Antibody Fv variants against a putative pterin-4-alpha-carbinolamine dehydratase

The target is a putative pterin-4-alpha-carbinolamine dehydratase: MKLTEQQIENALKELKGWEFGDDAIHTSFEFNNFKEAFSVMTRIAFEAEAQQHHPEWTNVYNELSITLSTHDAGGVTEKDIEMAKTIEDIIDAD

The starting Fv, with its heavy chain (HC) and light chain (LC) each numbered sequentially: VH: EVQLVESGGGLVQPGGSLKLSCAASGFAFSAVYINWVRQAPGKGLEWVARIKNESYNYDTYYADSVKDRFTISRDDSKNTAYLQMNNLKTEDTAVYYCARNDFRELIDVAYWGQGTLVTVSS VL: QTVVTQEPSLTVSPGGTVTLTCGSSTGAVGDGNTANWVQQKPGQAPRGLIGSASNRASGTPARFSGSLLGGKAALTLSGVQPEDEAEYYCLLRHNGVSVFGGGTKLTVL

The two are predicted to dock like this:
């Protein structure tokens, strides 16, 4: 179910570093080098497959930009929020 | 409408201090990195400092020319970044810009303010 | 002390193609130098054009393209317009510290 803008903003209060825009939520991460960036991407990929919800992302060397949205809903849903929380848990575990 | 507005510039004598502010609006300030960049009259751009976001413990970086004299900081509750400038020298005379990154496209200095002039003169 | 080197000035005719380059005193410019390009028109604040060597900022016209070429960062303008007359700065980042080049003054005649 597509979330309202207010629901998204409320959810993002607990996801500092994420921004809502263009019917999606966005973040980025900077790692020490490519090896660390790729390692984290690998862990995210396994969780994305487990949740059956995959990010749009771009990696250039040590930087990773991530965008989450639900195409069937035309915007942000609880699936995007759950995936964002999973990503942050992965980042924090390092 | 991304906006960055610098303030706090002015005339100061060598050895003096100033604190610049960069007030931000129209975006999630807590998610971005902030840079200060300066431009001496008739000269090119010089990068001064950068502060990361909370996820990276607000880590800071400085150009060698200002290290130990300038301190970049931010207050996310006020959507404002700061540049504390101590022991100012005549070569610090410049227009000071703040700029934020665009983390979606991985651009370091995507959006800029209009700048505030600092003049260091006897 | 890292020095970032750009051509001081270049001239191009409207509709023409020009390539600006950006080199580093520390060696070849690669992915780890995180090249950015910044445009500044006379009397105006700068604006970001390109980051991560090739990513266009929002509002950057498609005629601007960035690349890594021959150990340097390169900014290519194809189909140059009169309003592209400006100063263009390269910004390289390495280990968290950034350094601007001296800038290239592009004249459109």
């Amino acid at each position: 179910m597509k979330l309202t803008e207010q629901q998204i903003e409320n959810a993002l209060k607990e996801l500092k570093g994420w921004e809502f825009g263009d019917d999606a939520i966005h973040t980025s991460f900077e790692f020490n080098n490519f090896k660390e960036a790729f390692s984290v991407m690998t862990r995210i990929a396994f969780e994305a497959e487990a949740q059956q919800h995959h990010p749009e992302w771009t990696n250039v060397y040590n930087e990773l930009s991530i965008t989450l949205s639900t195409h069937d809903a035309g915007g942000v849903t609880e699936k995007d929020i759950e995936m964002a929380k999973t990503i942050e848990d992965i980042i924090d575990a390092d | 409408e991304v906006q960055l507005v610098e303030s706090g510039g002015g005339l100061v004598q060598p050895g003096g201090s100033l604190k610049l502010s960069c007030a931000a609006s129209g975006f999630a300030f807590s998610a971005v990195y902030i840079n200060w960049v300066r431009q001496a009259p008739g000269k090119g751009l010089e990068w001064v400092a950068r502060i990361k976001n909370e996820s990276y413990n607000y880590d800071t970086y400085y150009a060698d020319s200002v290290k130990d004299r300038f301190t970049i900081s931010r207050d996310d509750s006020k959507n404002t970044a700061y540049l504390q400038m101590n022991n100012l020298k005549t070569e610090d005379t410049a227009v000071y810009y703040c700029a934020r990154n665009d983390f979606r496209e991985l651009i370091d200095v995507a959006y800029w303010g209009q700048g505030t002039l600092v003049t260091v003169s006897s | 002390q890292t020095v970032v080197t750009q051509e001081p000035s270049l001239t191009v005719s409207p509709g023409g193609t020009v390539t600006l380059t950006c080199g580093s005193s520390t060696g070849a410019v690669g992915d780890g130098n995180t090249a950015n390009w910044v445009q500044q028109k006379p009397g105006q604040a700068p604006r970001g054009l390109i980051g991560s060597a090739s990513n266009r900022a929002s509002g950057t016209p498609a005629r601007f393209s960035g690349s890594l070429l021959g150990g340097k960062a390169a900014l290519t303008l194809s189909g140059v317009q009169p309003e592209d007359e400006a100063e263009y700065y390269c910004l390289l980042r390495h280990n968290g510290v950034s350094v601007f080049g001296g800038g290239t003054k592009l004249t459109v005649l």

Every structure and outcome here reflects a computed view of the interface, not an experimental measurement.

The first variant replaces T with F at LC position 34, in CDR-L1, where the threonine only grazes target E63. With this replacement, the modelled binder appears to outbind the starting design by a wide margin. F34 lies against target V60, Y61 and E63, so the ring probably fills space that threonine leaves open. A close approach between the like charges of HC D108 and target E63 also disappears, although LC D31 loses its packing against target Y61 and LC R93 its salt bridge to target E30. This variant becomes the baseline, the design on which further replacements are made.

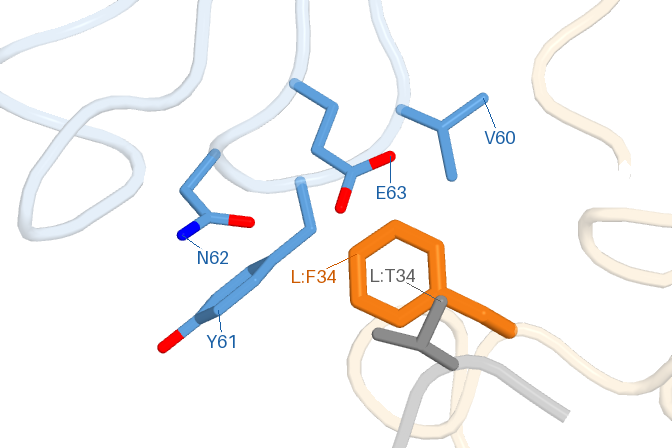
T to F at LC position 34, with the old side chain in gray, the new one in orange and target V60, Y61, N62 and E63 in blue. In every panel, a dashed line is a polar contact in that particular model; the text counts only contacts that most of the models share.

Next is R to H at HC position 104, in CDR-H3. The arginine forms salt bridges with target E19 and D22, rests against H26 and hydrogen-bonds to S65 through its own backbone. Against the baseline, predicted binding is weaker. Histidine keeps the contacts with target H26 and S65 but loses the salt bridges, likely because it is shorter and mostly uncharged. The arginine stays.

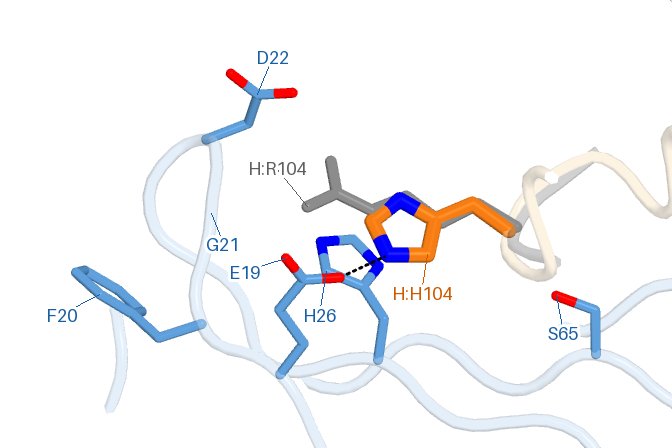
R to H at HC position 104, beside target E19, D22, H26 and S65.

D to W at LC position 31 changes a CDR-L1 aspartate that lightly brushes target V60 and Y61. Computed binding deteriorates sharply, and the variant cannot be placed on the target with confidence. The indole may be too bulky for this spot, but there are no reliable contacts to confirm that. The baseline is unchanged.

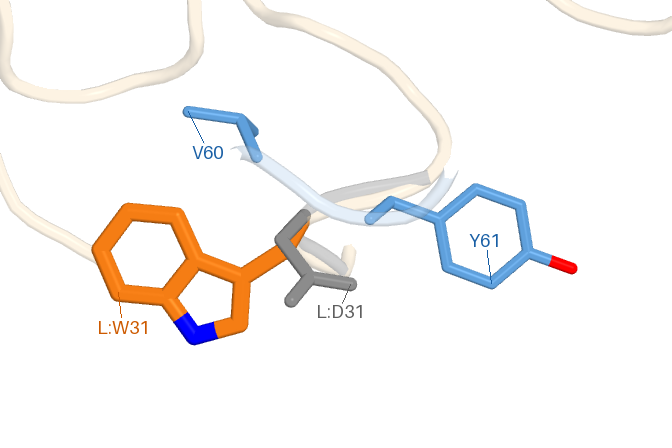
D to W at LC position 31, overlaid on the baseline's pose, with target V60 and Y61.

The next variant combines four HC replacements: A to T at position 28, S to R at position 55, Y to N at position 56 and F to I at position 103. In CDR-H1, A28 contacts target E19, partly through a backbone hydrogen bond. In CDR-H2, S55 has no steady partner, while Y56 lies against target E30 and bonds to its backbone. In CDR-H3, F103 covers target E19, H26, T27 and S28, and its backbone bonds to S65. In simulations of the complex, this variant is predicted to bind more favorably than the baseline.

HC R55 now forms a salt bridge with target E88, hydrogen-bonds to T27 and the backbones of K16 and S28, and lies against G17 and F29. HC I103 preserves the phenylalanine's contacts, HC T28 keeps only the packing with target E19, and HC N56 hardly reaches target E30. The arginine's new network is a plausible source of the gain, but this variant cannot separate the four effects. All four replacements enter the baseline.

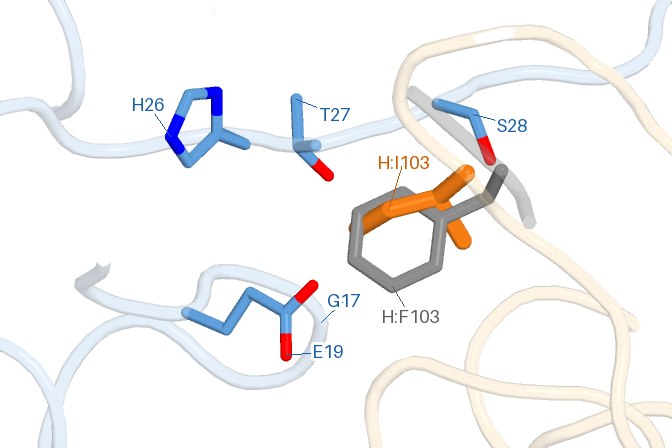
F to I at HC position 103, with target E19, H26, T27 and S28.

S to Y at HC position 30 enlarges a CDR-H1 residue that just skims target G17. Predicted binding is flat relative to the baseline. The tyrosine hydrogen-bonds to the backbones of target L12 and K13, HC E54 packs against target K16, and HC R100 gains a salt bridge to target E19. Perhaps the new polar contacts only repay the cost of displacing water. The serine is retained.

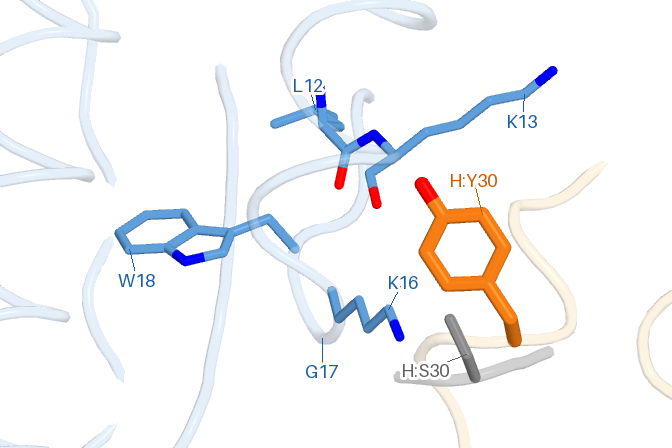
S to Y at HC position 30, near target L12, K13, K16 and G17.

Another combination makes T to K at HC position 28, K to R at HC position 52, R to I at HC position 104 and D to E at LC position 31. Beforehand, HC T28 touches target E19, HC K52 pairs with target E30, HC R104 pairs with target D22 while contacting H26 and S65, and LC D31 grazes target V60 and Y61. With these replacements, the modelled binder appears to underperform the baseline.

HC K28 reaches the backbones of target L12, L15 and W18, HC R52 keeps the bridge to target E30, and LC E31 meets target Y61. HC I104, however, cannot pair with target D22. HC Y33 also loses its hydrogen bond to target E30, and HC D108 again sits near target E63. Poorer charge matching may outweigh the additions, though no single replacement can be blamed. None is kept.

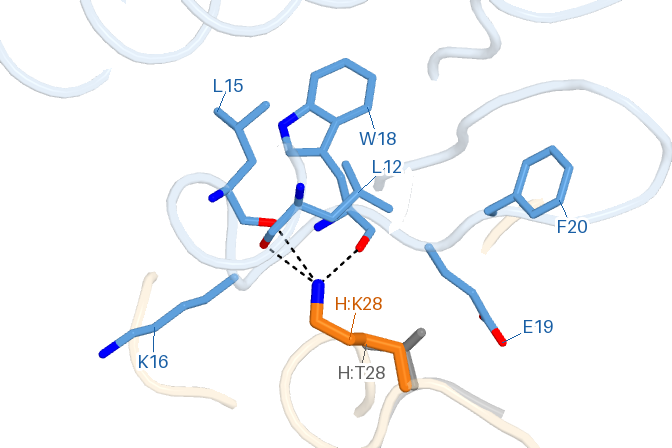
T to K at HC position 28, with target L12, L15, K16, W18 and E19.

I to T at HC position 103 alters the side chain lying across target E19, H26, T27 and S28. Compared with the baseline, computed binding is weaker. Threonine hydrogen-bonds to target E19 and keeps the S28 contact and the backbone bond to S65, but no longer packs against E19, H26 or T27. Nonpolar coverage of these strands seems worth more than an added hydrogen bond, so isoleucine stays.

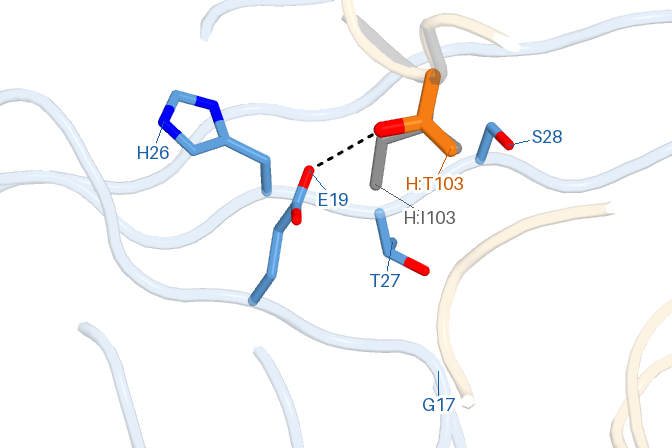
I to T at HC position 103, beside target E19, H26, T27 and S28.

E to W at HC position 54 replaces a CDR-H2 glutamate that forms a salt bridge with target K16. Predicted binding remains comparable. Tryptophan leans on that same lysine, while HC I103 loses contact with target S28. Packing along the lysine's hydrocarbon stem may roughly substitute for the charge pair. The baseline keeps its glutamate.

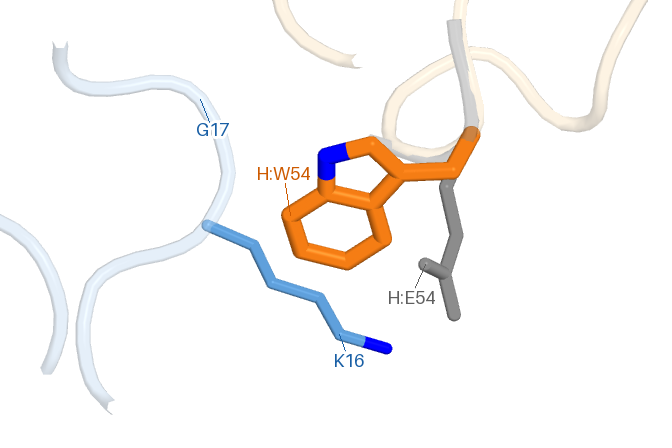
E to W at HC position 54, next to target K16 and G17.

The next variant carries S to T at HC position 30, R to G at HC position 55, I to L at HC position 103 and F to L at LC position 34. In the baseline, HC S30 skims target G17, HC R55 holds its network around target T27, S28 and E88, HC I103 covers target E19 and H26 through S28, and LC F34 covers target V60, Y61 and E63. In simulations, this variant is predicted to bind about as favorably as the baseline.

HC G55 gives up the arginine's network, HC L103 loses target S28, and LC L34 loses target Y61. In return, HC T30 bonds to the backbone of target K16, and HC N56 to the backbones of target S28 and E30. Glycine may let CDR-H2 settle into a compensating arrangement, but the individual effects are unresolved. The baseline stands.

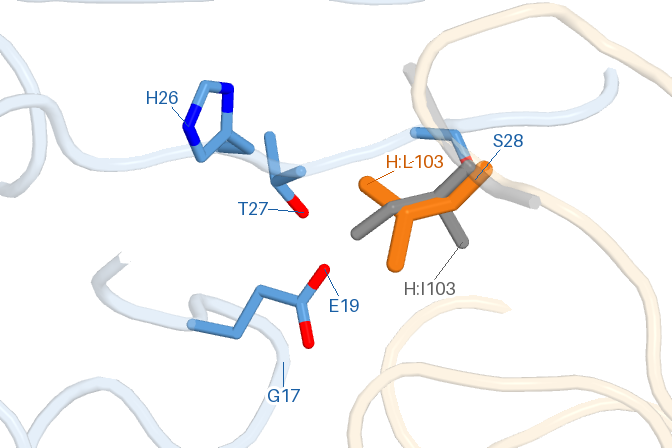
I to L at HC position 103, with target E19, H26, T27 and S28.

S to L at LC position 52 changes a CDR-L2 serine that sits against target V60. Predicted binding is far down from the baseline. The leucine still touches target V60, but HC L106 no longer does. The larger side chain probably crowds CDR-H3 away from the valine they share, and it is not adopted.

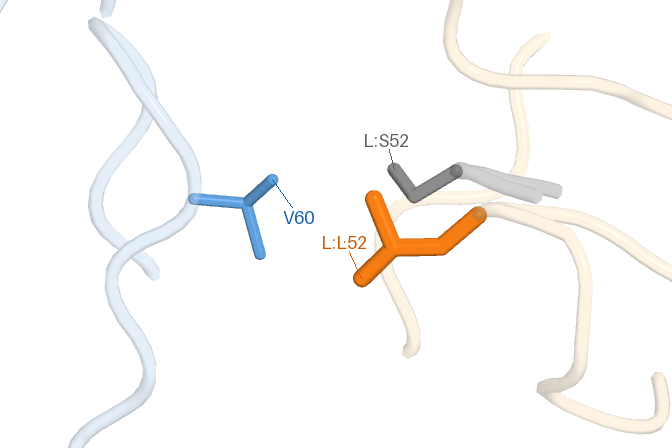
S to L at LC position 52, beside target V60.

T to R at HC position 28 replaces the threonine resting on target E19. With arginine there, the modelled binder appears to fall short of the baseline. It keeps contact with target E19, packs against L12 and bonds to the backbones of L12 and W18. Meanwhile, the hydrogen bond to the backbone of target K16 passes from HC R55 to HC S30. These contacts do not readily explain the decline. Threonine stays.

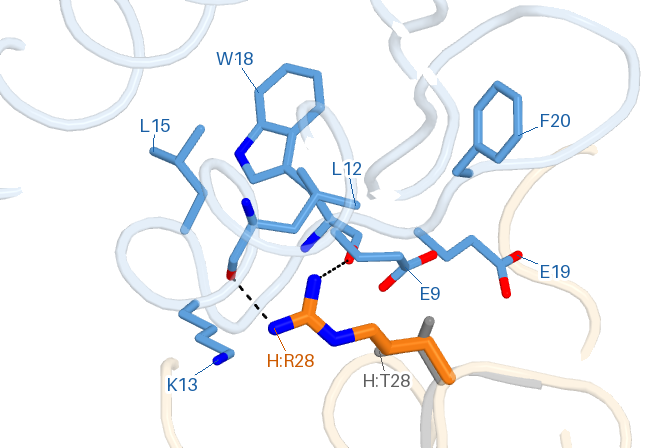
T to R at HC position 28, near target L12, W18 and E19.

A to L at HC position 31 extends a CDR-H1 alanine that touches only target G17. Against the baseline, predicted binding is stronger. Leucine spreads across target G17, W18 and E19. That broader packing apparently outweighs the loss of the links from HC E54 and R55 to target K16, and from HC I103 to target S28. This variant becomes the baseline.

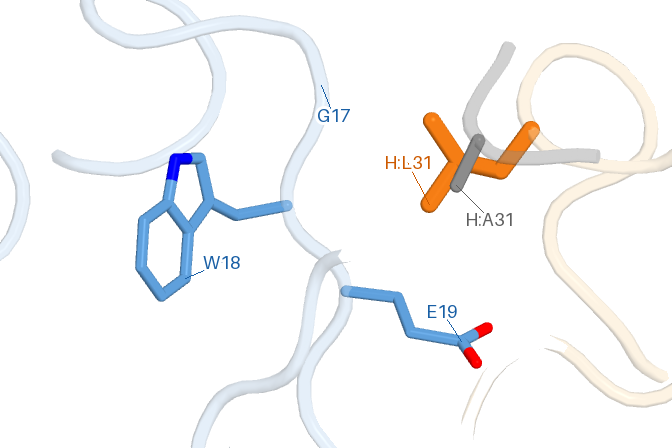
A to L at HC position 31, with target G17, W18 and E19.

Four HC replacements follow together: L to R at position 31, Y to L at position 33, K to R at position 52 and R to L at position 55. HC L31 covers target G17 through E19, HC Y33 and K52 hold target E30 by a hydrogen bond and a salt bridge, and HC R55 engages target T27, S28, F29 and E88. Computed binding deteriorates greatly, and no dependable bound arrangement emerges. Leucines cannot supply the side-chain polar bonds of HC Y33 and R55, which may contribute, but the cause cannot be assigned. All four are dropped.

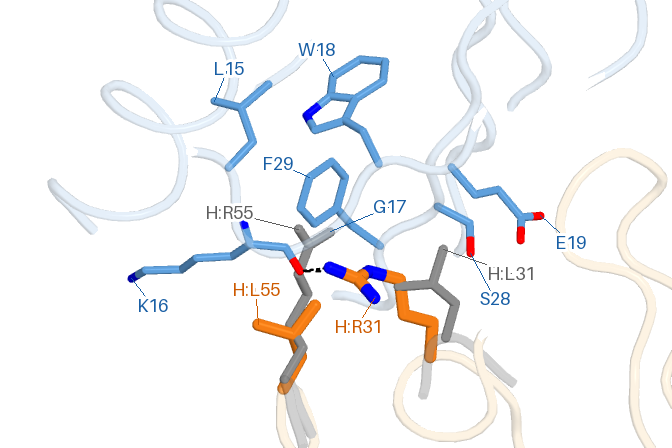
R to L at HC position 55 and L to R at HC position 31, with target G17, W18, E19, S28 and F29.

L to K at HC position 106 changes the CDR-H3 leucine nestled against target V60, E63 and S65. In simulations, this variant is predicted to bind far less favorably than the baseline. Lysine leaves those residues for target T58 and forms no salt bridge with E63. HC I103 also loses its packing with target T27 and its backbone bond to target S65, suggesting that a charge here unsettles the loop. Leucine is retained.

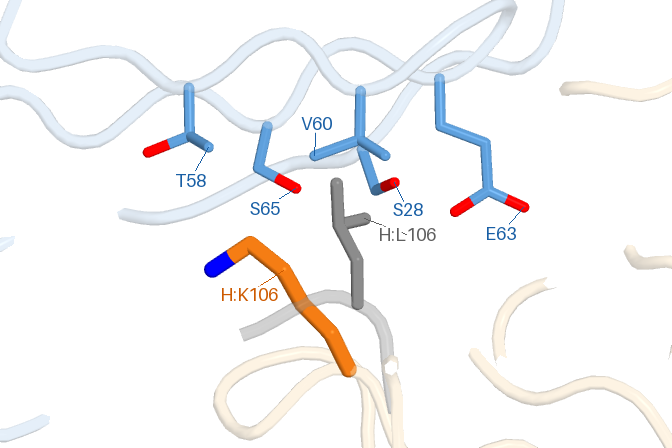
L to K at HC position 106, among target T58, V60, E63 and S65.

R to T at HC position 55 replaces the arginine that bonds to target T27 and the S28 backbone, rests on F29 and pairs with E88. Predicted binding is sharply down from the baseline. Threonine makes no lasting target contact, presumably lacking both reach and charge. The earlier glycine variant lost this network without a net penalty, but it carried other replacements and gained backbone bonds that do not appear here. Arginine stays.

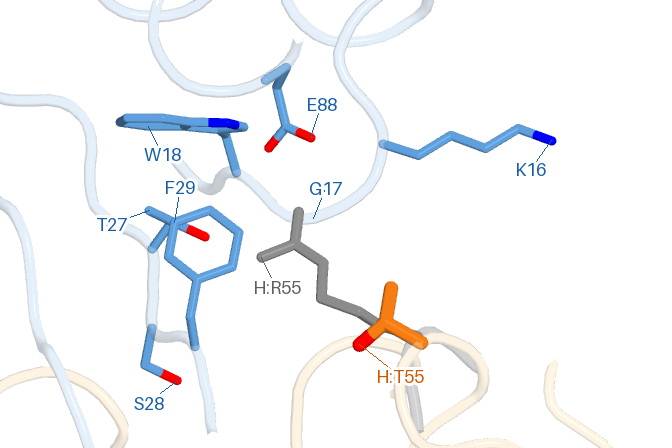
R to T at HC position 55, with target T27, S28, F29 and E88.

Another HC set makes L to T at position 31, I to M at position 34, E to I at position 54 and R to E at position 104. HC L31 covers target G17 through E19, HC I34 and E54 have no steady partners, and HC R104 pairs with target D22 while contacting H26 and S65. With this set in place, the modelled binder appears to trail the baseline badly.

HC T31 still touches target G17 and W18 and hydrogen-bonds to E19, while HC M34 and I54 stay out of contact. HC E104 loses target H26 and puts a negative charge beside target D22. That repulsion is a likely contributor, consistent with the histidine result, although it is not isolated here. The baseline is unchanged.

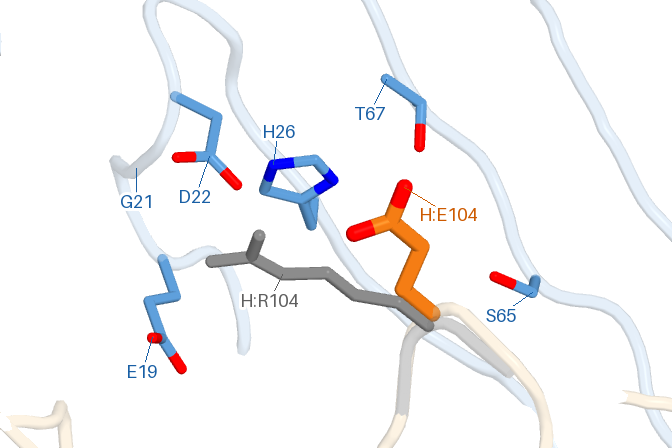
R to E at HC position 104, near target E19, D22, H26 and S65.

L to V at HC position 106 shortens the side chain that meets target V60, E63 and S65. Compared with the baseline, computed binding is weaker. Valine keeps target V60 and E63 but misses S65. It seems to offer suitable chemistry with too little reach, which would explain a milder penalty than lysine's. Leucine stays.

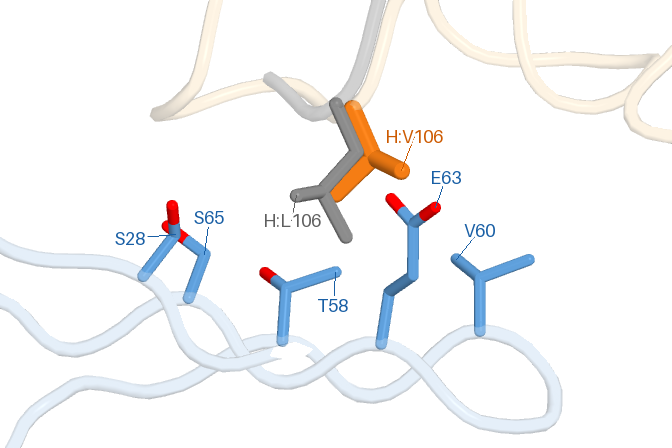
L to V at HC position 106, beside target V60, E63 and S65.

The best design overall is the baseline established by A to L at HC position 31. It differs from the start by HC T28, L31, R55, N56 and I103 and LC F34, and is predicted to bind far better, with a confidently modelled interface.

Its sequence is: VH: EVQLVESGGGLVQPGGSLKLSCAASGFTFSLVYINWVRQAPGKGLEWVARIKNERNNYDTYYADSVKDRFTISRDDSKNTAYLQMNNLKTEDTAVYYCARNDIRELIDVAYWGQGTLVTVSS VL: QTVVTQEPSLTVSPGGTVTLTCGSSTGAVGDGNFANWVQQKPGQAPRGLIGSASNRASGTPARFSGSLLGGKAALTLSGVQPEDEAEYYCLLRHNGVSVFGGGTKLTVL

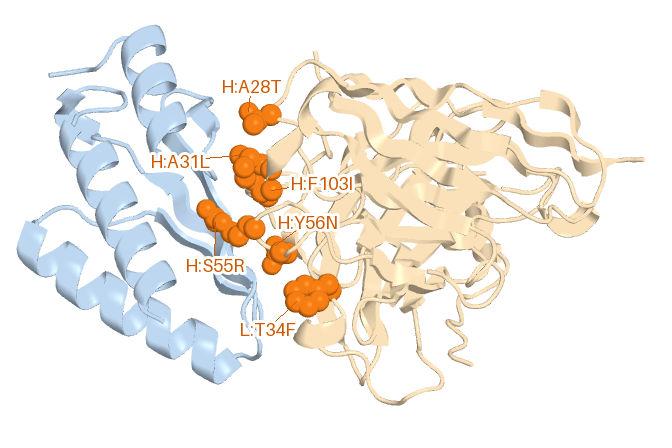
The whole final complex, with the target in pale blue, the binder in pale orange and the side chains that differ from the start as orange spheres.

For this target, the predictions favor well-fitted nonpolar side chains on its strands and adjoining loops. That means phenylalanine at LC 34 over target V60, Y61 and E63, leucine at HC 106 reaching target V60, E63 and S65, and leucine at HC 31 across target G17 through E19. HC 103 suits a hydrophobic residue such as isoleucine against target T27, with the backbones of HC 103 and 104 bonded to target S65.

Around that packing, they favor long, positive side chains facing the target's acids. The best supported are HC R55, which reaches target E88 while bonding to T27 and S28, and HC R104, which pairs with target D22. HC K52 and Y33 hold target E30 and LC R93 pairs with target E63, although none of these is tested alone.

The predictions argue against bulky residues at LC 31 and 52, lysine or a shorter side chain at HC 106, threonine at HC 55 or 103, a long basic residue at HC 28, and loss of the positive charge at HC 104. Extra hydrogen bonds to the target backbone around L12 bring no predicted benefit in any variant that makes them.